The target was the UPF0250 protein IMCC3088_1564 from Pseudomonadota, or possibly one domain of it: MSQPEPPKIEFPCDYPVKILGRQCDHFETTIFEIVETHAPGFDRAQISRKVSREGTFCSLTITITATGEPQLAAMHQALMDSGLVNMVI

The starting binder was this nanobody, numbered sequentially rather than by an antibody scheme: QVQLVESGGGLVQAGGSLRLSCAASGRTSSIYAMGWFRQAQGKEREFVATILRILGATYYTNSVKGRFTISRDDATNTVYLQMNSLKPEDTAIYYCAALDRKDINKGFPGDEFSYWGQGTQVTVSS

Predicted structure:
């Protein structure tokens, strides 16, 4: 018996983006600028921030309004190009 | 919930290749990433590779870059790990893992994968 096709992501939607990088003085500021450029008006009160036990890495989870794959791809590339980001989920 | 079933492990000579498969079933609509971890005897489980659902972006641990390739078939919710140029140090139990959207805030990537397969043994002889 065939299984139903899994549901696809429908846009626009609320999309939690996780950004992992090395902790530095301007990590958050740089990331917020990039996210604002690609997803204007994201809710800064909804940001989750975690730091590794030794303080070496920082993880930010930012919920944006995702409008499509082109937006997500451009934002992903800009984040990786910043030189501060190890992984974007 | 979500179940993950690995296959494709086995014994291979150094320099050889294996392809691991992981089929996901159940309520997969909230899965944002799938990936592979491995655990050698006496060592902690370590991240190997992950692939994101929506962008297909891939990330690899440094020791497998250039040798392993993760890929995904969205229609079947199956991920693959093509392992080439295998070395004895790649010997481990390989686990498939999936990240549920609800768990994305739990910590760093290795801490937040929600579902795990039973594991498949890969043994690389010299």
């Amino acid at each position: 018996m065939s299984q139903p096709e899994p549901p696809k992501i429908e846009f626009p939607c609320d999309y939690p983006v996780k950004i992992l990088g090395r902790q530095c003085d301007h990590f958050e500021t740089t990331i917020f600028e990039i996210v604002e450029t690609h997803a204007p008006g994201f809710d800064r009160a909804q940001i989750s921030r975690k730091v590794s036990r030794e303080g070496t890495f920082c993880s930010l989870t930012i919920t944006i309004t995702a409008t499509g794959e082109p937006q997500l791809a451009a934002m992903h590339q800009a984040l990786m190009d910043s030189g501060l980001v190890n992984m974007v989920i | 919930q979500v179940q993950l079933v690995e296959s494709g492990g086995g014994l291979v000579q150094a320099g050889g290749s294996l392809r691991l498969s992981c089929a996901a079933s159940g309520r997969t609509s909230s899965i944002y990433a799938m990936g592979w971890f491995r655990q050698a005897q006496g060592k902690e489980r370590e991240f190997v590779a992950t692939i994101l659902r929506i962008l297909g972006a891939t990330y690899y641990t440094n020791s497998v870059k250039g040798r392993f390739t993760i890929s995904r078939d969205d229609a079947t919710n199956t991920v693959y790990l093509q392992m080439n140029s295998l070395k004895p140090e790649d010997t481990a139990i390989y686990y498939c893992a999936a990240l549920d959207r609800k768990d994305i805030n739990k910590g760093f990537p290795g801490d937040e994968f929600s579902y795990w397969g039973q594991g498949t043994q890969v043994t690389v002889s010299s």

Every structure and effect described here was predicted, and none rests on a binding measurement.

The first candidate carried L55→D in CDR2 and was expected to be a weaker binder than the starting design, which remained the template. The leucine had rested against L72, A73 and H76 on a target helix, whereas the aspartate could not be placed with confidence. A short, charged side chain was probably a poor match for this largely nonpolar patch.

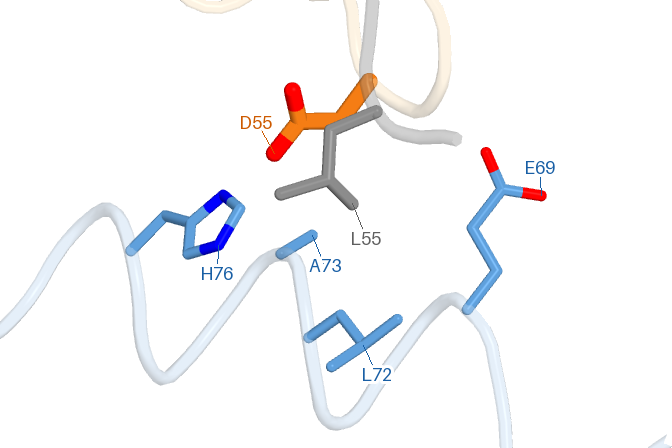
L55→D is shown with the old side chain in gray, the new one in orange and target residues E69, L72, A73 and H76 in blue. These views use one predicted model apiece and draw its polar contacts as dashes; some don't hold up in repeat predictions, and the text doesn't count them.

R53→L, also in CDR2, was predicted to be tolerated but brought no gain and was not kept. The arginine had hydrogen-bonded to the backbone of target P7 and touched target I9. Leucine only leaned on P7, and neighboring binder I54 lost touch with target F11, Y15 and L72. The contacts did not explain why these losses cost so little.

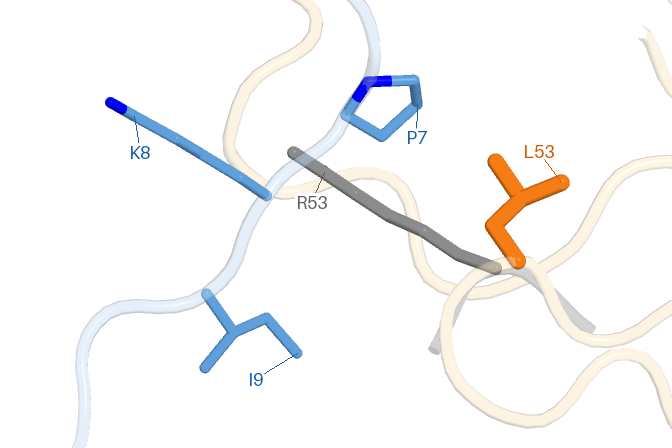
Binder substitution R53→L is shown beside target P7, K8 and I9.

With R53→W, predicted affinity stayed about the same, and so did the template. Tryptophan lay against target P7 without the arginine's hydrogen bond, while binder T28 and N77 gained hydrogen bonds to the backbone of target E5. These exchanges, in the loop near the target's N-terminus, brought no apparent net benefit.

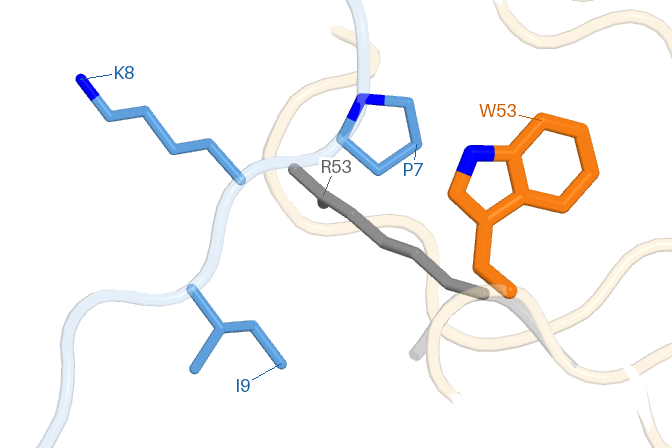
Target P7, K8 and I9 are drawn around R53→W.

The substitution R53→I was predicted to be harmless, and the template was left as it was. Isoleucine found no lasting contact with the target, and binder I54 again lost target F11, Y15 and L72. Since leucine, tryptophan and isoleucine could all stand in for it, the arginine probably contributed little.

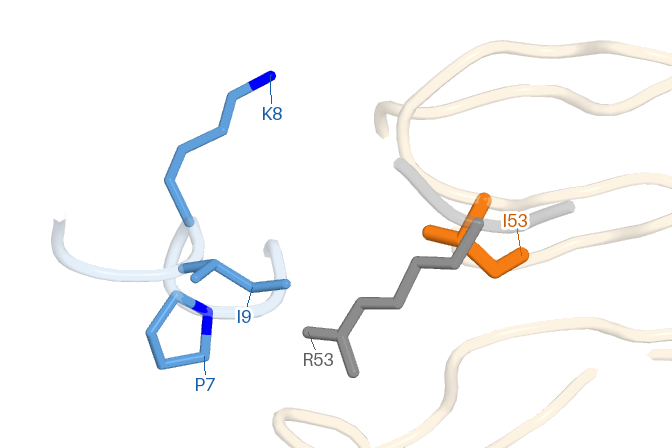
R53→I appears with target P7, K8 and I9.

In CDR3, P109→L was expected to enhance affinity, and this candidate became the template. Proline had touched target L20 and I89, while leucine reached target M87 instead. The backbone of binder F108 gained a hydrogen bond to target K18, although binder I54 lost target F11. Leucine made a suitable nonpolar partner for methionine, and removing the proline ring may also have let the loop settle against K18.

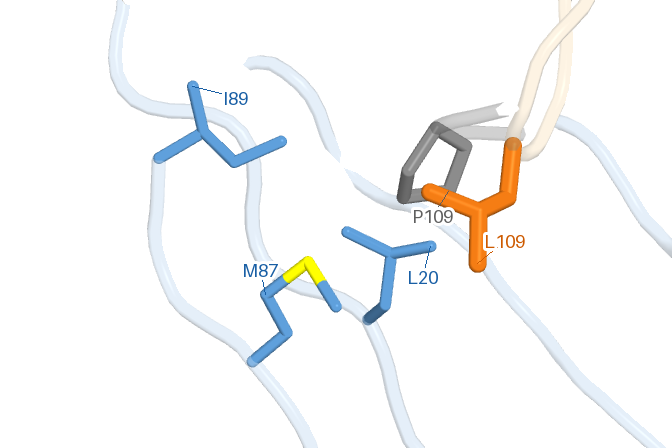
P109→L is shown among target L20, M87 and I89.

On this template, N105→G in CDR3 was predicted to be tolerated, with no advantage to carry forward. The asparagine had touched and hydrogen-bonded to target T61, and its backbone had bonded to target K50. Glycine only grazed those residues and target S48. Binder I104 lost its hold on target K18 while binder E112 gained contact with that lysine, perhaps compensating in part.

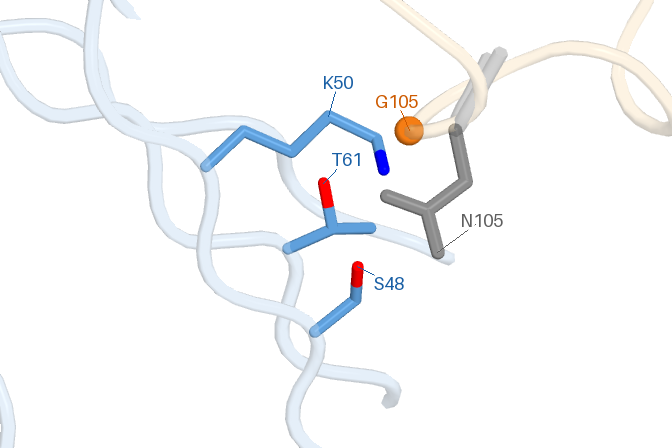
N105→G is drawn next to target S48, K50 and T61.

S29→K in CDR1 was expected neither to help nor to hurt, and was set aside. Serine and lysine both touched target P7, and binder I54 picked up a contact with target E69. The added positive charge found no partner, which may be why it made little difference.

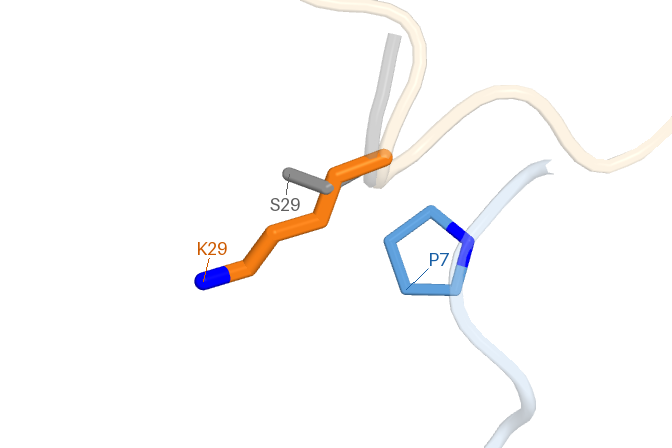
S29→K is shown beside target P7.

The candidate with L52→I in CDR2 was expected to be a stronger binder and became the template, retaining L109. Both isomers sat against target I89, and the only change elsewhere was that binder Y59 lost its packing against target V88. The β-branched side chain may have fitted better or steadied the loop, but the contacts gave no clear reason for the gain.

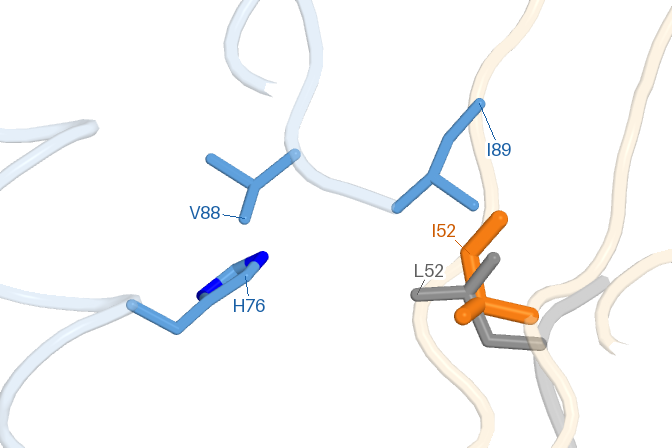
L52→I appears with target H76, V88 and I89.

Y59→N in CDR2 was predicted to be severely damaging and was dropped. The tyrosine had hydrogen-bonded to target H76 and the backbone of target V88 while lying against target M80 and M87. Asparagine still engaged M87 and V88, including the backbone bond, but reached neither H76 nor M80. Contacts also shifted around CDR1, and binder T50 lost target M87. The tyrosine's ability to span the target's helix and strand seemed to be what mattered.

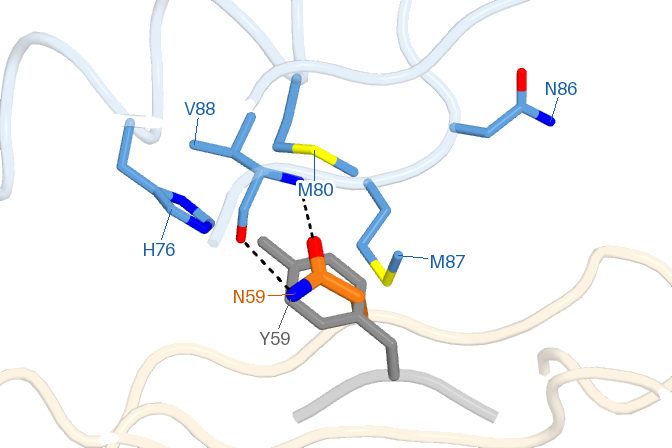
Y59→N is shown with target H76, M80, N86, M87 and V88.

F108→L in CDR3 was predicted to be harmless, though not helpful enough to adopt. Phenylalanine had covered target L20, S52, F57, C58 and S59. Leucine gave up F57, kept the others and added target K50 and V51, with a backbone hydrogen bond to target K18. This surface apparently accepted an aliphatic side chain as readily as an aromatic one.

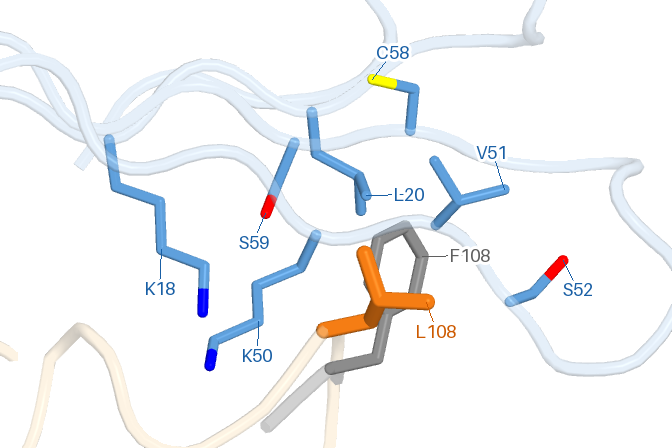
Target K18, L20, K50, V51, S52, C58 and S59 are drawn around F108→L.

Y59→P was expected to reduce affinity sharply, so the template kept its tyrosine. Proline touched only target M87, losing target M80 and the hydrogen bonds to target H76 and V88. Binder T50 also parted from M87, and binder R101 from the backbone of target D14. Like asparagine, proline lacked the tyrosine's reach, and it may have strained the binder's backbone as well.

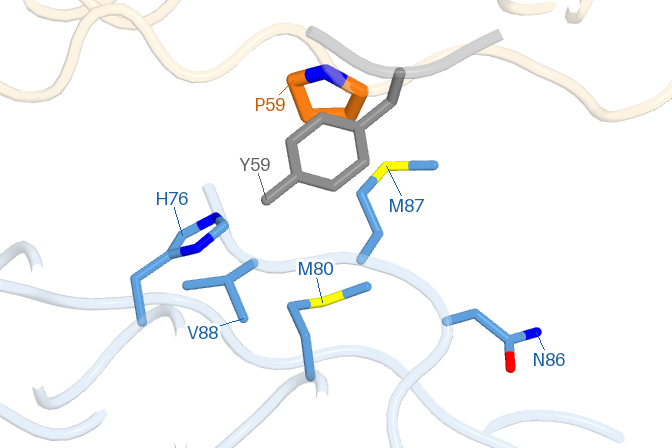
Y59→P appears beside target H76, M80, N86, M87 and V88.

In CDR1, Y32→H was predicted to be advantageous and joined I52 and L109 in the template. Tyrosine had lain against target Y15 and P16. Histidine kept Y15 and exchanged P16 for target I89, hydrogen-bonding to its backbone. The smaller polar ring probably suited this spot at the end of the target chain. Elsewhere, binder framework residue E44 formed a salt bridge with target R53 and binder Y59 regained its packing against target V88, while binder T50 and R101 lost target M87 and D14, respectively.

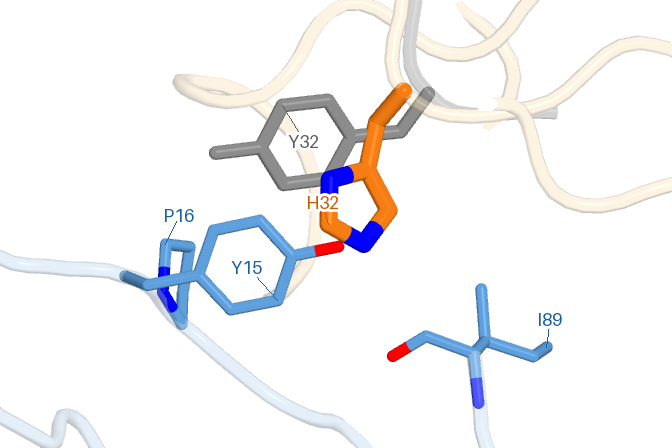
Y32→H is shown with target Y15, P16 and I89.

N105→G, now made on the template containing H32, was expected to hurt and was not kept. Here the asparagine had hydrogen-bonded to target S48 as well as T61, and through its backbone to target K50. Glycine merely brushed them. Binder I104 lost target K18 again, and this time target I89 too, while binder E112 gained contact with K18. The loop may simply have had more to lose than when the same substitution was tolerated.

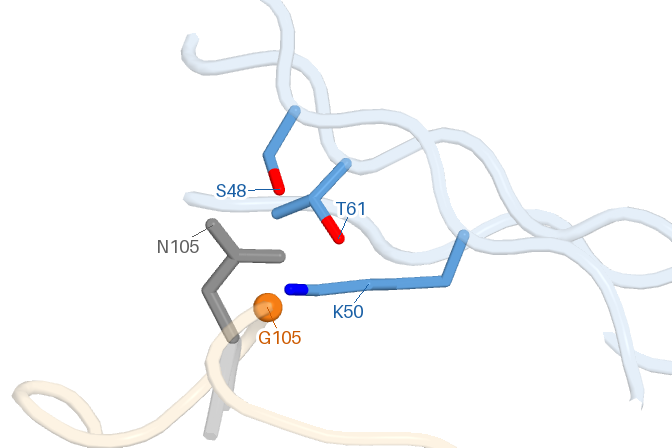
Target S48, K50 and T61 are drawn around N105→G.

A57→V in CDR2 was predicted to be tolerated, leaving the template unchanged. Valine met target H76 just as alanine had, so its extra bulk found no new partner. Binder I104 traded target I89 for V17, and the binder lost both the E44 salt bridge and the N105 backbone bond to target K50, with no evident net cost.

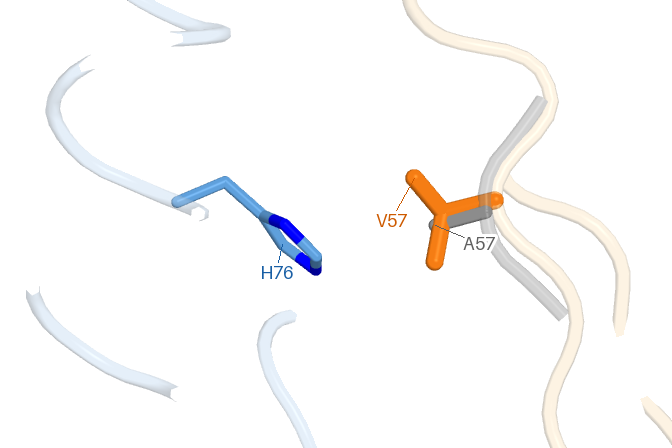
A57→V is shown next to target H76.

The candidate carrying I54→K in CDR2 was expected to be a much weaker binder and was discarded. Isoleucine had nestled among target I9, Y15, E69 and L72. Lysine kept I9 and formed a salt bridge with E69, but lost Y15 and L72, and the bridge from binder E44 to target R53 also disappeared. The new charge pair apparently could not repay the loss of nonpolar packing.

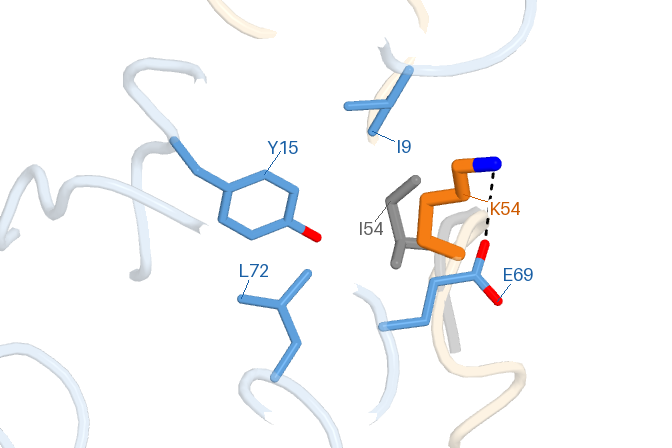
I54→K appears among target I9, Y15, E69 and L72.

For I104→V in CDR3, no real change in affinity was expected, and the template kept isoleucine. Valine preserved the contacts with target P16 and K18, including the backbone hydrogen bond to K18, but fell short of target I89. New hydrogen bonds from binder N105 to target K50 and from the binder K106 backbone to K18 may have offset the missing carbon.

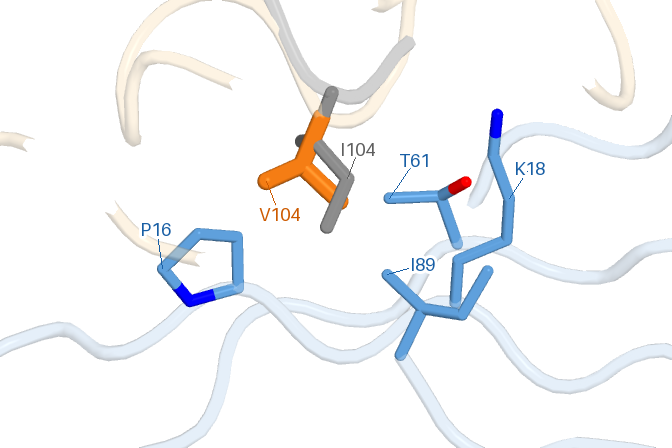
I104→V is drawn with target P16, K18, T61 and I89.

L55→M in CDR2 was predicted to be harmful and was not adopted. Methionine still touched target L72 and H76 but missed A73. The binder's E44 salt bridge was also lost, as was the contact of binder I104 with target I89. Nonpolar character alone seemed insufficient, and the branched leucine probably fitted the helix more closely.

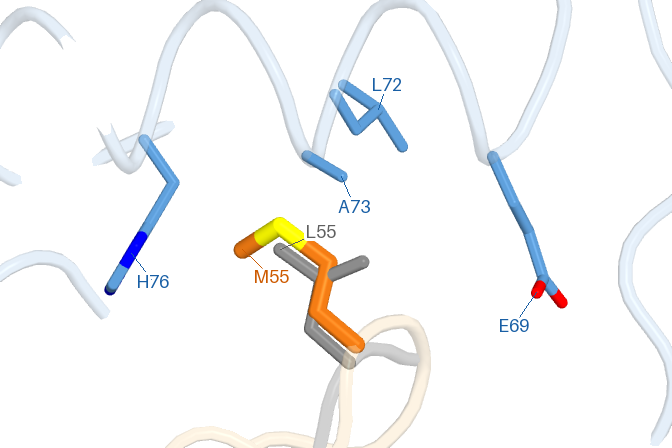
L55→M is shown beside target E69, L72, A73 and H76.

L55→K was expected to reduce affinity greatly, and the template kept its leucine. Lysine stayed against target A73 and H76 and hydrogen-bonded to target Q77, but lost target L72. Neither that bond nor a new contact between binder R53 and target I9 made up the difference. As with aspartate, placing a charge on this patch was probably costly.

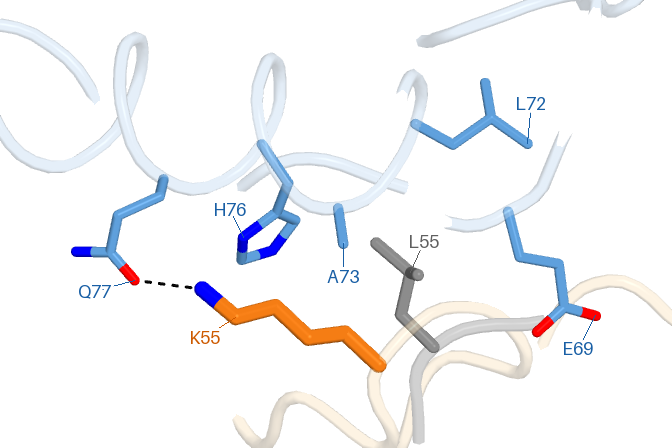
L55→K appears with target E69, L72, A73, H76 and Q77.

The best design overall combined Y32→H, L52→I and P109→L. It was expected to be a far stronger binder than the starting nanobody, although its interface was modelled with only moderate confidence. Its sequence was: QVQLVESGGGLVQAGGSLRLSCAASGRTSSIHAMGWFRQAQGKEREFVATIIRILGATYYTNSVKGRFTISRDDATNTVYLQMNSLKPEDTAIYYCAALDRKDINKGFLGDEFSYWGQGTQVTVSS

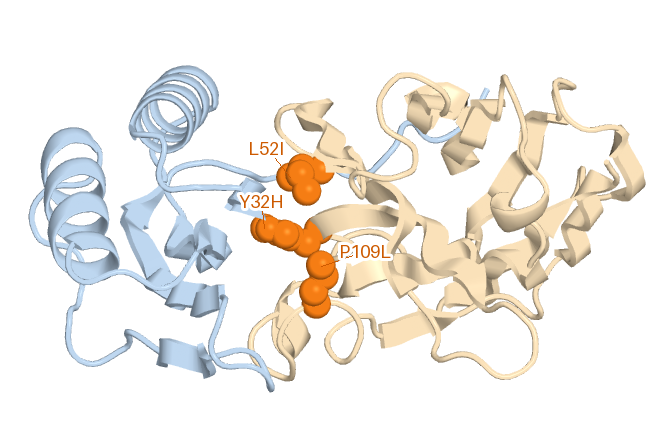
The whole final complex is shown with the target in pale blue, the binder in pale orange and the side chains that differ from the start as orange spheres.

Against this target, the predictions favored a CDR2 that covered the helix with well-fitted, uncharged side chains. That meant a branched nonpolar residue at binder position 54 for target I9, Y15 and L72, leucine at 55 for target L72, A73 and H76, and tyrosine at 59 to link target H76 and M80 with M87 and V88. Around target M87 and I89, they preferred histidine at binder position 32, isoleucine at 52 and leucine at 109. In CDR3, they favored keeping asparagine at 105 for its hydrogen bonds to the target's strands. Isoleucine or valine served at 104 and phenylalanine or leucine at 108, while the loop's backbone and binder E112 held target K18.

Binder positions 29, 53 and 57 accepted the substitutions tried without benefit. The predictions argued against lysine at 54, a charge or methionine at 55, a short replacement for the tyrosine at 59, and glycine at 105 once H32 was present. At 54 and 55, a new salt bridge or hydrogen bond was not predicted to make up for lost nonpolar contact.